The target is a cupin domain-containing protein from Thalassobaculum sp., and the binder is a nanobody. Residues are numbered sequentially along each chain as shown.

Target: MTTTPERGQSIPDASHLYEVERRARHLERPGFRITELQLSPDQTVPWHSHTHVGDTFYVLDGRMRLFLQAPKESVELGPGESYAVAPGRPHLVTNAGDASLTFLVLQGVGQYDYVPLVSRA

Starting nanobody: QVQLVESGGGSVQAGGSLRLSCAASGSMWLLYAVGWFRQAPGKEREGVAALITADGKTYYANSVKGRFTVSLDNAKNTVYLQMNSLKPEDTALYYCAAAIAGGRNMLSPSTYDYWGQGTQVTVSA

Predicted complex (target, then binder):
């Protein structure tokens, strides 16, 4: 049975908390990993933060709309564009287009976790 | 945890209007979406309208398009459902629901993680 984390609970794997069209782990080393995600126009990576790692998003295809807090910000990224999210900074990843969004997330340096800002019931 | 409380239900004659409100215990912007659902006696719960909190994109069931409008007031931390040109077939218990992640159908109950207790809307002929 997949456990549903409480808001603010640090967990080591979030793949069960949201749906994606495709997920591929390209690299994993101590303290660093590269994951490719593909989102339909209706899929998101929910509001969350990371305790130790920063996220660098790199768009491969489509358009990303990234929403952030602390401070409040929104950023739109097209192919070849990137944005780095500092450790601890809440963010929400959305697809800004009407086709699939494909991107890399480079995560490091530090131990990976996922800290949801809202728990699933 | 997110708690949702609906209000604004009541009785109205056909052709009338009502505005439902959904208040959340936490900030609405932390949710991916807020949806309105309804359930008439003996029927399955069905999606009525939904709103994506971050960008305001909306979704409506065909049966309510042009008559119902969903909106968000971040300052009041409240989502509204304005219901105009009400018909007797709109009579139902109306629920507010919240989703923390996107899904394939924003009008599907299975997309939503938190639910209010509902507010009754009754439309007389």
């Amino acid at each position: 049975m997949t456990t549903t984390p409480e808001r603010g609970q640090s967990i080591p794997d979030a793949s069960h908390l949201y749906e994606v069209e495709r997920r591929a782990r390209h690299l994993e080393r101590p303290g660093f990993r590269i994951t490719e995600l593909q989102l339909s126009p209706d899929q998101t990576v929910p509001w969350h933060s990371h305790t130790h790692v920063g996220d660098t998003f790199y768009v491969l295809d489509g358009r990303m709309r990234l929403f952030l807090q602390a401070p409040k910000e929104s950023v739109e990224l097209g192919p070849g564009e990137s944005y780095a999210v500092a450790p601890g900074r809440p963010h929400l990843v959305t697809n800004a287009g009407d086709a699939s969004l494909t991107f890399l997330v480079l995560q490091g340096v530090g131990q990976y976790d996922y800290v949801p800002l809202v728990s699933r019931a | 945890q997110v708690q949702l409380v609906e209000s604004g239900g009541g009785s109205v004659q056909a052709g009338g209007s009502l505005r439902l409100s959904c208040a959340a215990s936490g900030s609405m912007w932390l949710l991916y979406a807020v949806g309105w659902f309804r359930q008439a006696p003996g029927k399955e719960r069905e999606g009525v309208a939904a709103l994506i909190t971050a960008d305001g994109k909306t979704y409506y069931a065909n049966s309510v398009k042009g008559r119902f409008t969903v909106s968000l007031d971040n300052a009041k931390n409240t989502v509204y459902l304005q219901m105009n040109s009400l018909k007797p077939e709109d009579t139902a218990l109306y629920y507010c629901a919240a989703a923390i992640a996107g899904g394939r159908n924003m009008l599907s109950p299975s997309t939503y993680d938190y639910w209010g207790q509902g507010t009754q809307v009754t439309v007389s002929a």

Every structure here, and every statement that one design binds better or worse than another, is computed from how a structure prediction model scores the interface; nothing has been measured.

## Variant 1: Ala101Val

We begin in the binder's CDR3 loop, with the substitution Ala101Val. It is far superior to the starting design by the score, so it becomes the incumbent. The original alanine only grazes the target's Thr44, Pro46 and Arg120. Valine settles firmly against Pro46 and Arg120, and binder Trp29 also picks up target Leu117. A plausible reason is that valine's larger nonpolar side chain has more surface to bury against Pro46.

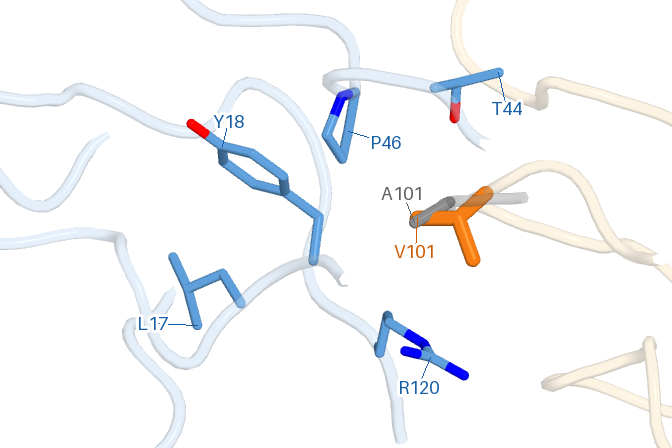
Ala101Val in close-up, with the old side chain in gray, the new one in orange, and target residues including Pro46 and Arg120 in blue. Dashes in these pictures mark polar contacts in a single prediction; some don't hold up in repeat predictions, and the text doesn't count them.

## Variant 2: Leu30Tyr

Now CDR1, where the substitution is Leu30Tyr. By the score it is level with the incumbent, which stays as it is. Leucine touches target Leu117; tyrosine keeps that contact and adds Trp47, Gln69 and Pro90. Elsewhere, binder Leu31 gains Val118, but Trp29 loses Leu117 and Tyr114 loses Arg120. Perhaps the gains and losses cancel out: a bigger aromatic footprint at one position doesn't guarantee a better interface overall.

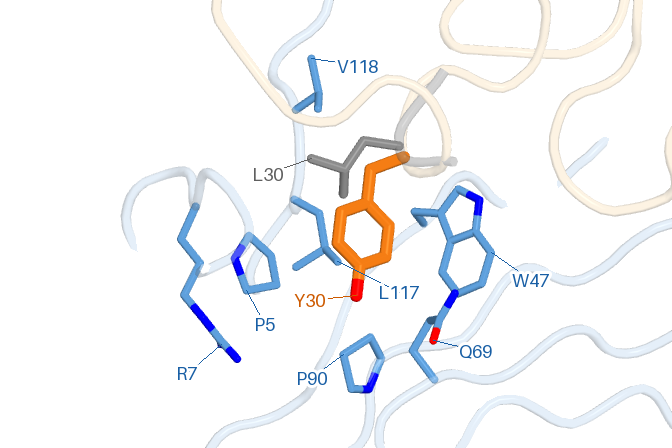
Leu30Tyr in close-up, with target residues including Trp47, Gln69, Pro90 and Leu117.

## Variant 3: Arg104His with Tyr114Asp

Two CDR3 substitutions arrive together: Arg104His and Tyr114Asp. The modelled interaction gets far weaker, and neither is kept. In the incumbent, Arg104 lies against target Asp42 and hydrogen-bonds to it through its own backbone. The Tyr114 side chain hydrogen-bonds to the backbone of Ser119 and Ala121 while covering Ser119, Arg120 and Ala121. With both changed, the model can't place the binder dependably, so there are no new contacts to read. Aspartate lacks tyrosine's broad aromatic surface, which may contribute, but the pair can't tell us which change does the damage.

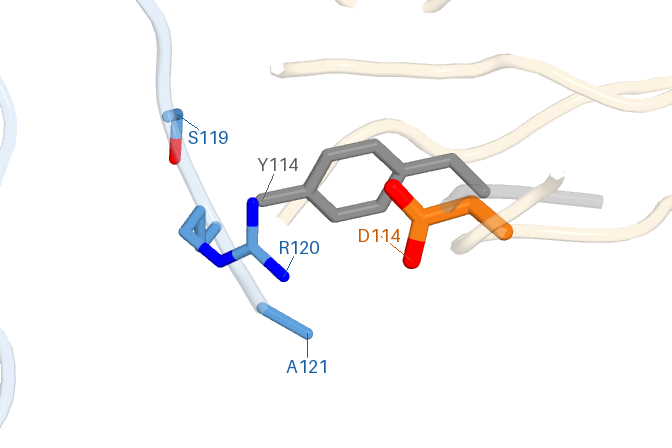
Tyr114Asp, one of the two substitutions, shown near target Ser119, Arg120 and Ala121.

## Variant 4: Gly103Asp

Next door in CDR3, the substitution is Gly103Asp. It is far inferior to the incumbent by the score, and glycine stays. Gly103 has no side chain to offer; it joins target Asp42 through a hydrogen bond between the two backbones. The aspartate variant has no reliable predicted placement. One likely factor is charge, since it brings a second negative side chain close to Asp42.

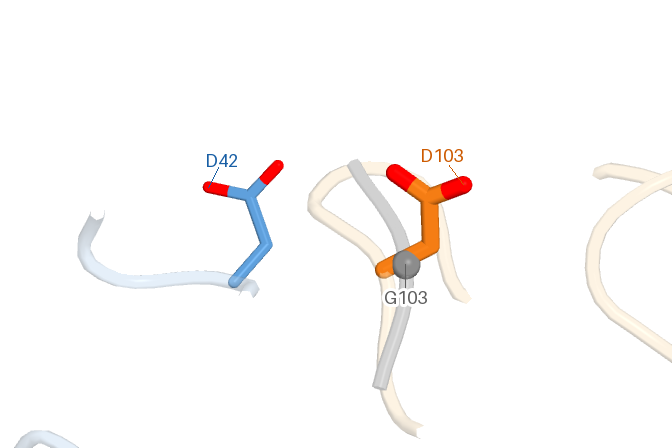
Gly103Asp laid onto the earlier design's pose, beside target Asp42.

## Variant 5: Gly103Tyr

The same glycine now takes a large, uncharged side chain: Gly103Tyr. Again the modelled interaction gets far weaker, and the incumbent stands. This time the backbone hydrogen bond to Asp42 survives. The losses are among the neighbors: Ile100 no longer touches Arg120, and Tyr114 no longer packs against Ser119 or Arg120. Negative charge can't be the only problem at 103, then. Bulk itself may disturb how the rest of the loop sits.

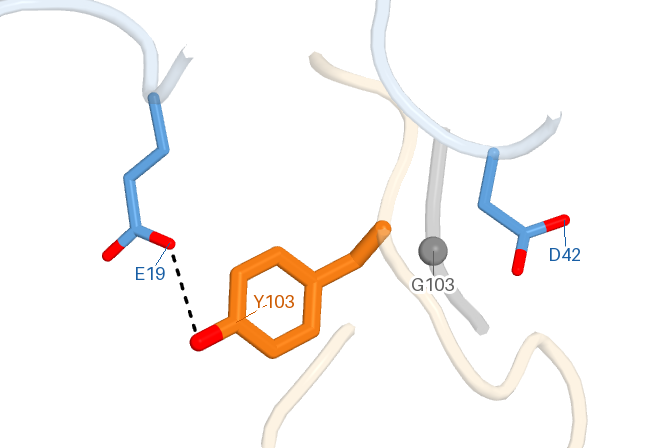
Gly103Tyr in close-up, with target Glu19 and Asp42.

## Variant 6: Ala54Pro

We move to CDR2 and the substitution Ala54Pro. This one is superior by the score, a plain gain, and it joins Val101 in the incumbent. Alanine rests on target Phe67; proline rests on Phe67 and reaches Leu92 as well. There is a small cost next door, where Asp55 loses its contact with Phe67. The extra nonpolar surface facing two nonpolar target residues may account for the gain.

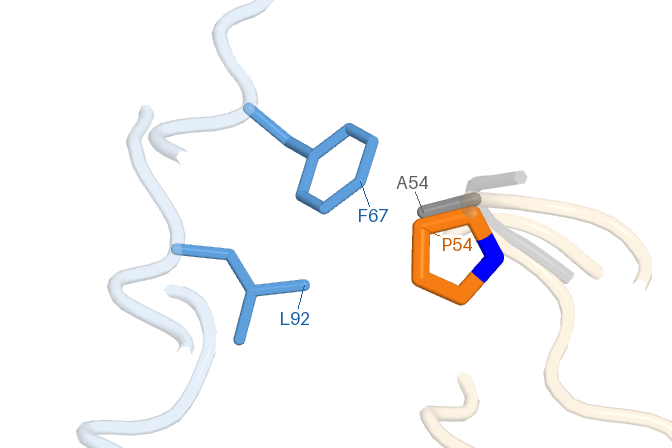
Ala54Pro in close-up, with target Phe67 and Leu92.

## Variant 7: Gly103Leu

Back to the CDR3 glycine, this time with Gly103Leu. It is inferior to the incumbent, though by less than the aspartate and tyrosine variants were, and it is set aside. The backbone hydrogen bond to Asp42 is still there, and binder Val101 even gains target Tyr18. The listed contacts therefore don't explain the drop. What leucine shares with the two earlier replacements is simply a side chain where glycine has none.

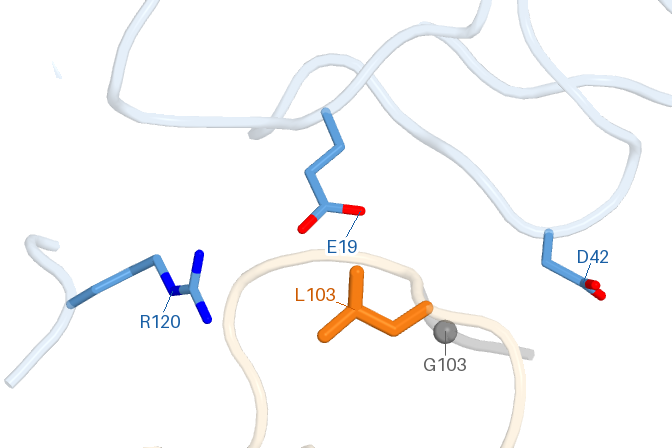
Gly103Leu in close-up, with target Glu19, Asp42 and Arg120.

## Variant 8: Asp113Thr

Still in CDR3, the substitution is Asp113Thr. The modelled interaction gets far weaker, so aspartate remains. Asp113 packs against target Arg120 and forms a salt bridge with it, negative to positive. Threonine has no charge and holds no steady contact with the target. Around it, Trp29 loses Leu117, Val101 loses Arg120 and Tyr114 loses its packing on Ser119. Leu31 gains Val118, and the Tyr114 side chain finds a hydrogen bond to the backbone of Arg120. Losing the salt bridge is the likeliest reason for the fall.

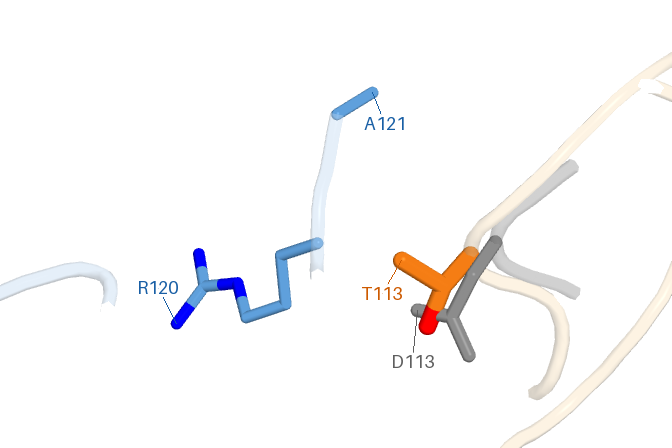
Asp113Thr in close-up, with target Arg120 and Ala121.

## Variant 9: Tyr32Thr

In CDR1, the substitution is Tyr32Thr. By the score it is inferior to the incumbent, and tyrosine is retained. Tyr32 lies against target Thr44 and Leu92. Threonine touches Phe67 instead, but the whole binder is posed differently, so this isn't a simple exchange of one contact for another. Threonine is smaller and has no aromatic ring, which may leave this part of the target less well covered.

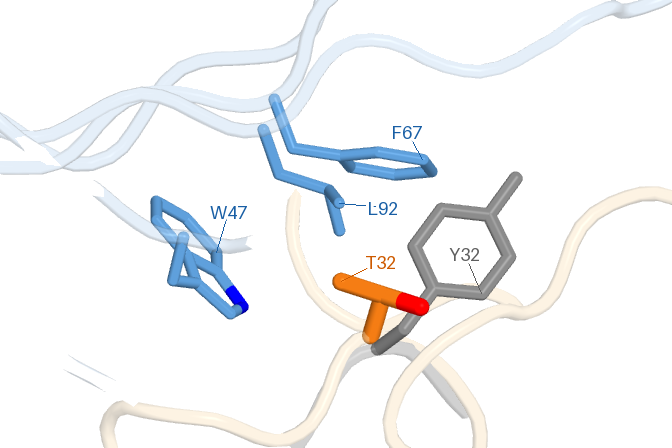
Tyr32Thr, with the old binder laid onto the new pose, near target Trp47, Phe67 and Leu92.

## Variant 10: Leu30Ile with Asp55Glu

Here is another pair, Leu30Ile in CDR1 and Asp55Glu in CDR2. Together they are superior by the score, and both go into the incumbent. At position 30 the contacts are the same before and after: target Leu117 and Val118. At position 55, aspartate merely brushes Phe67, while glutamate packs against it. Glutamate's longer side chain may help it reach. Still, the two changes come as a package, and the gain can't be credited to either one.

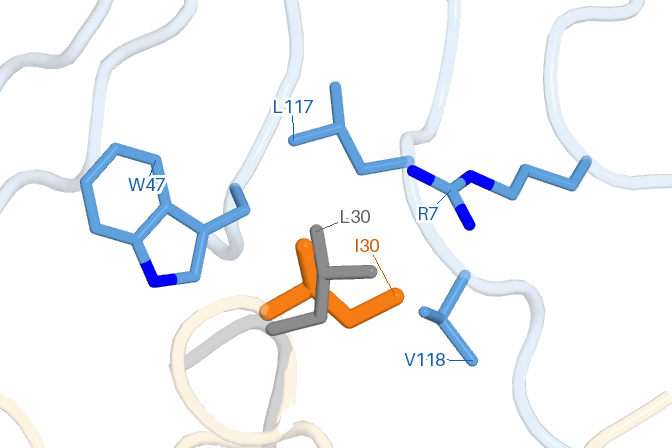
Leu30Ile, one of the two substitutions, with target residues including Leu117 and Val118.

## Variant 11: Asp113Ser

We return to the salt-bridge position with Asp113Ser. The modelled interaction gets weaker, plainly but less drastically than with threonine, and the incumbent is unchanged. Serine, like threonine, is uncharged and keeps no steady contact with Arg120. The binder shifts in its predicted pose: Val2 gains Val118 and Ile100 gains Pro46, but Ile100 and Val101 both lose Arg120. Tyr114 also gives up its side-chain hydrogen bond to the backbone of Ser119. The missing negative charge is again the simplest explanation.

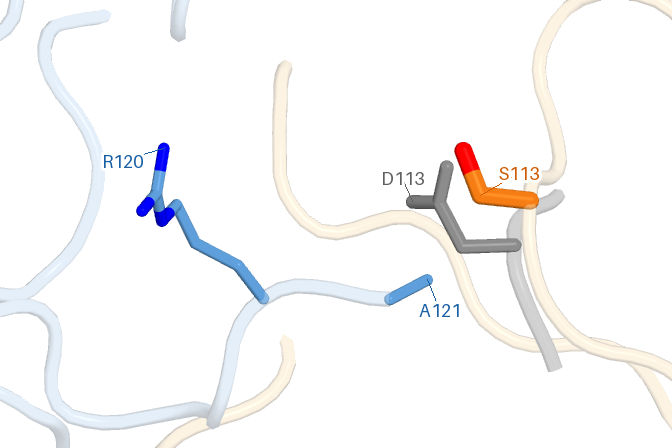
Asp113Ser in close-up, with target Arg120 and Ala121.

## Variant 12: Ile30Tyr with Tyr32Ala

Two CDR1 substitutions come together, Ile30Tyr and Tyr32Ala. The result is far inferior by the score, and neither is adopted. Beforehand, Ile30 covers Leu117 and Val118, and Tyr32 covers Thr44 and Leu92. Afterward, the model gives no trustworthy placement. Tyrosine at 30 was neutral by itself in an earlier background, so suspicion falls on the loss of the Tyr32 ring. That is only a suspicion, because this pair isn't separated here.

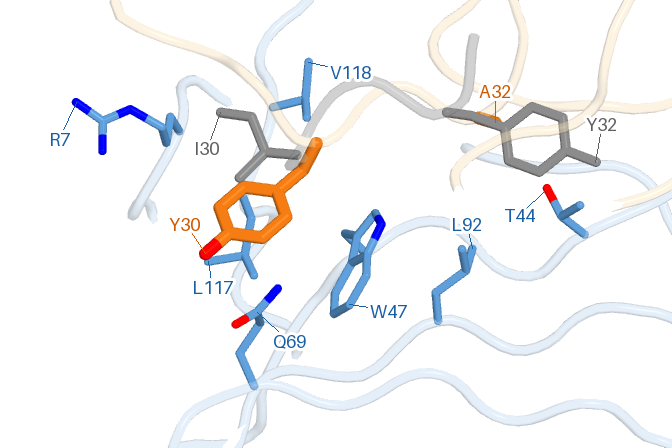
Ile30Tyr and Tyr32Ala together, with target residues including Thr44, Leu92, Leu117 and Val118.

## Variant 13: Gly26Ala

At the start of CDR1, the substitution is Gly26Ala. It scores the same as the incumbent, near enough, and glycine is kept. Gly26 only skims target Arg7, and alanine has no lasting contact at all. Since so little contact is at stake, a flat result is unsurprising.

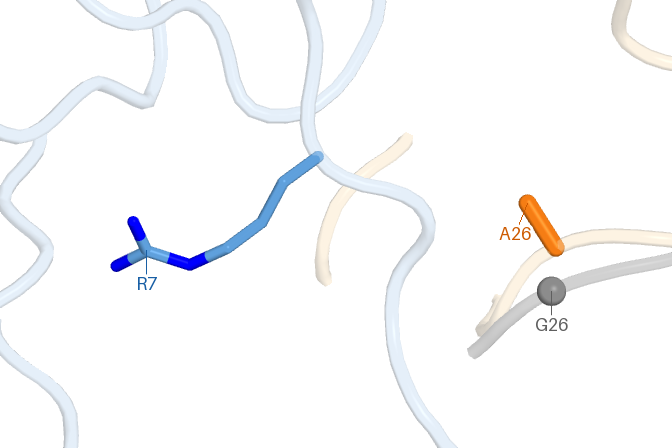
Gly26Ala in close-up, with target Arg7.

## Variant 14: Pro54Ala

Now CDR2 is taken back a step, with Pro54Ala. By the score there is essentially no difference, and proline remains in the incumbent. Alanine keeps Phe67 but gives up Leu92. Proline brought a gain earlier, yet removing it now costs nothing clear. The surrounding sequence has changed in between, so the value of that Leu92 contact may depend on its neighbors.

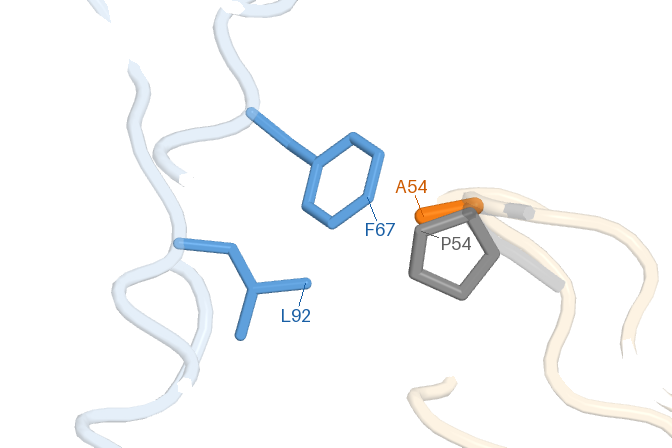
Pro54Ala in close-up, with target Phe67 and Leu92.

## Variant 15: Glu55Asp with Val101Thr

This pair spans two loops: Glu55Asp in CDR2 and Val101Thr in CDR3. The modelled interaction gets far weaker, and both are rejected. Aspartate slips back to a slight touch on Phe67. Threonine holds Pro46 but loses Arg120, while Ile100 gains Pro46. Threonine is close to valine in size but more polar, which may suit the Pro46 surface less well. How the loss divides between the two positions remains open.

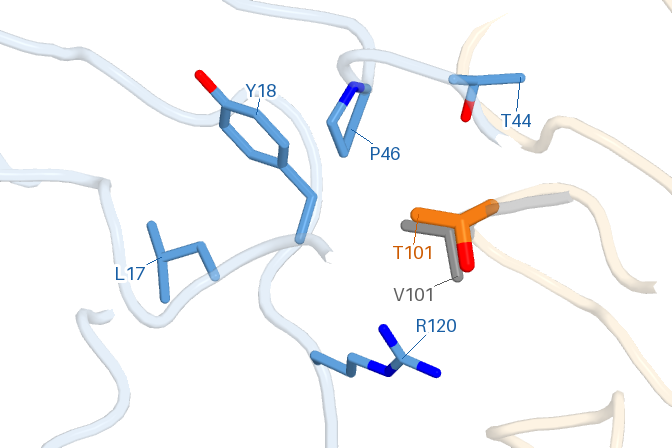
Val101Thr, one of the two substitutions, with target residues including Pro46 and Arg120.

## Variant 16: Ile100Leu

In CDR3, the substitution is Ile100Leu, about as mild as a change can look. Even so, it is far inferior by the score, and isoleucine stays. Both side chains touch target Val118 and Arg120. The differences lie nearby: Val101 and Asp113 lose packing on Arg120, and Tyr114 loses Ala121. Isoleucine and leucine match in size and polarity, so the difference in shape may be what unsettles the neighbors.

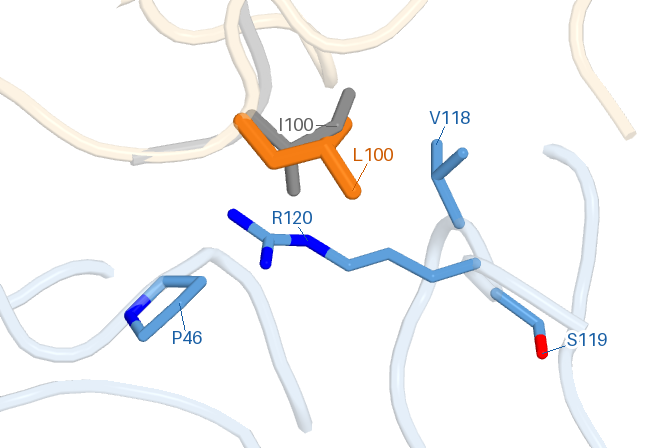
Ile100Leu in close-up, with target Pro46, Val118, Ser119 and Arg120.

## Variant 17: Ile30Ala

CDR1 again, with Ile30Ala. The score barely separates it from the incumbent, which is left alone. Alanine keeps Leu117 and drops Val118, but neighboring Leu31 picks Val118 up. That handover may be why trimming the side chain costs so little.

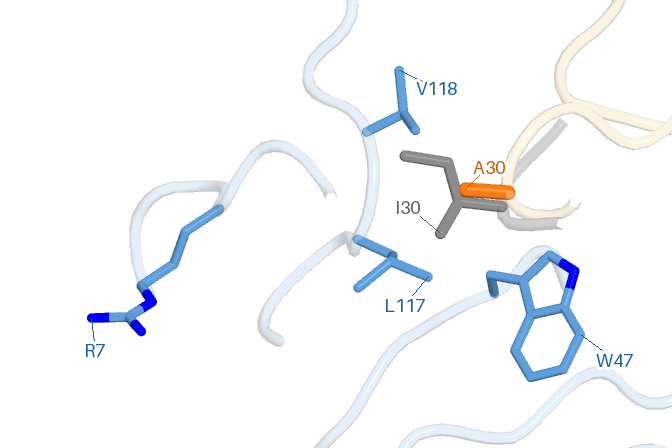
Ile30Ala in close-up, with target residues including Leu117 and Val118.

## Variant 18: Ile100Glu

The substitution is Ile100Glu, placing a charge in CDR3. The modelled interaction gets far weaker, and the incumbent holds. Isoleucine rests on Val118 and Arg120; with glutamate, no dependable placement emerges. Arg120 might be expected to welcome a negative charge, but a charged side chain is a poor match for nonpolar Val118, and that may matter more.

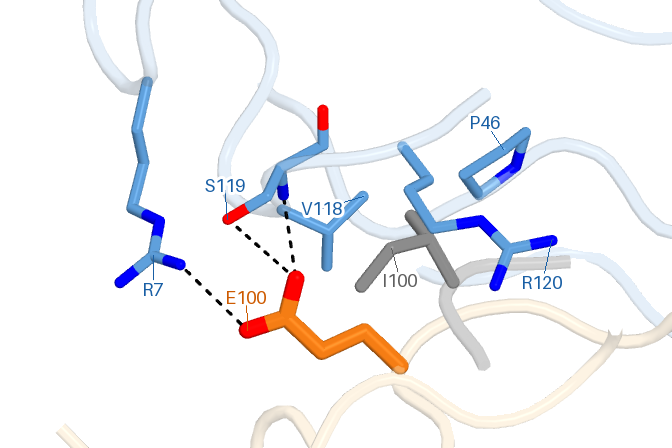
Ile100Glu in close-up, with target residues including Val118 and Arg120.

## The final design

The last incumbent is the overall best, carrying Leu30Ile, Ala54Pro, Asp55Glu and Ala101Val. It is far superior to the starting design by the score, and its interface is predicted with confidence.

Final nanobody: QVQLVESGGGSVQAGGSLRLSCAASGSMWILYAVGWFRQAPGKEREGVAALITPEGKTYYANSVKGRFTVSLDNAKNTVYLQMNSLKPEDTALYYCAAAIVGGRNMLSPSTYDYWGQGTQVTVSA

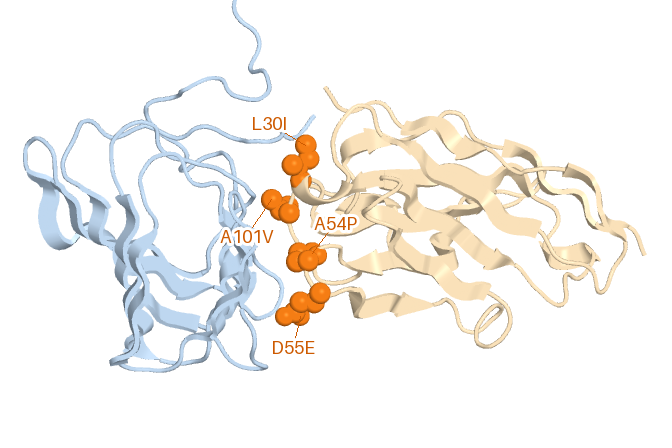
The whole final complex, with the target in pale blue, the binder in pale orange, and the side chains that differ from the start as orange spheres.

## What this target wants from a binder

The predictions favor a CDR3 that meets Arg120 with a negative charge and nearby nonpolar surface. Aspartate at 113 supplies the charge, and both uncharged replacements score worse. Position 100 favors isoleucine specifically: leucine and glutamate both fall far behind. At 101, valine clearly beats alanine against Pro46 and Arg120; threonine looks unfavorable, but was tried only alongside another change.

Position 103, beside Asp42, favors glycine. Acidic, aromatic and aliphatic side chains all score worse, even when the backbone hydrogen bond survives.

In CDR1, tyrosine at 32 is favored over threonine for covering Thr44 and Leu92. Position 30 is forgiving: alanine and tyrosine each score level when tried alone. In CDR2, a small nonpolar residue at 54 suits Phe67, with proline's advantage over alanine depending on context. Glutamate at 55 is promising but never tested by itself, and the same uncertainty covers Arg104 and Tyr114.

What to avoid, then, is any side chain at 103, the loss of the acid at 113, and even subtle reshaping at 100.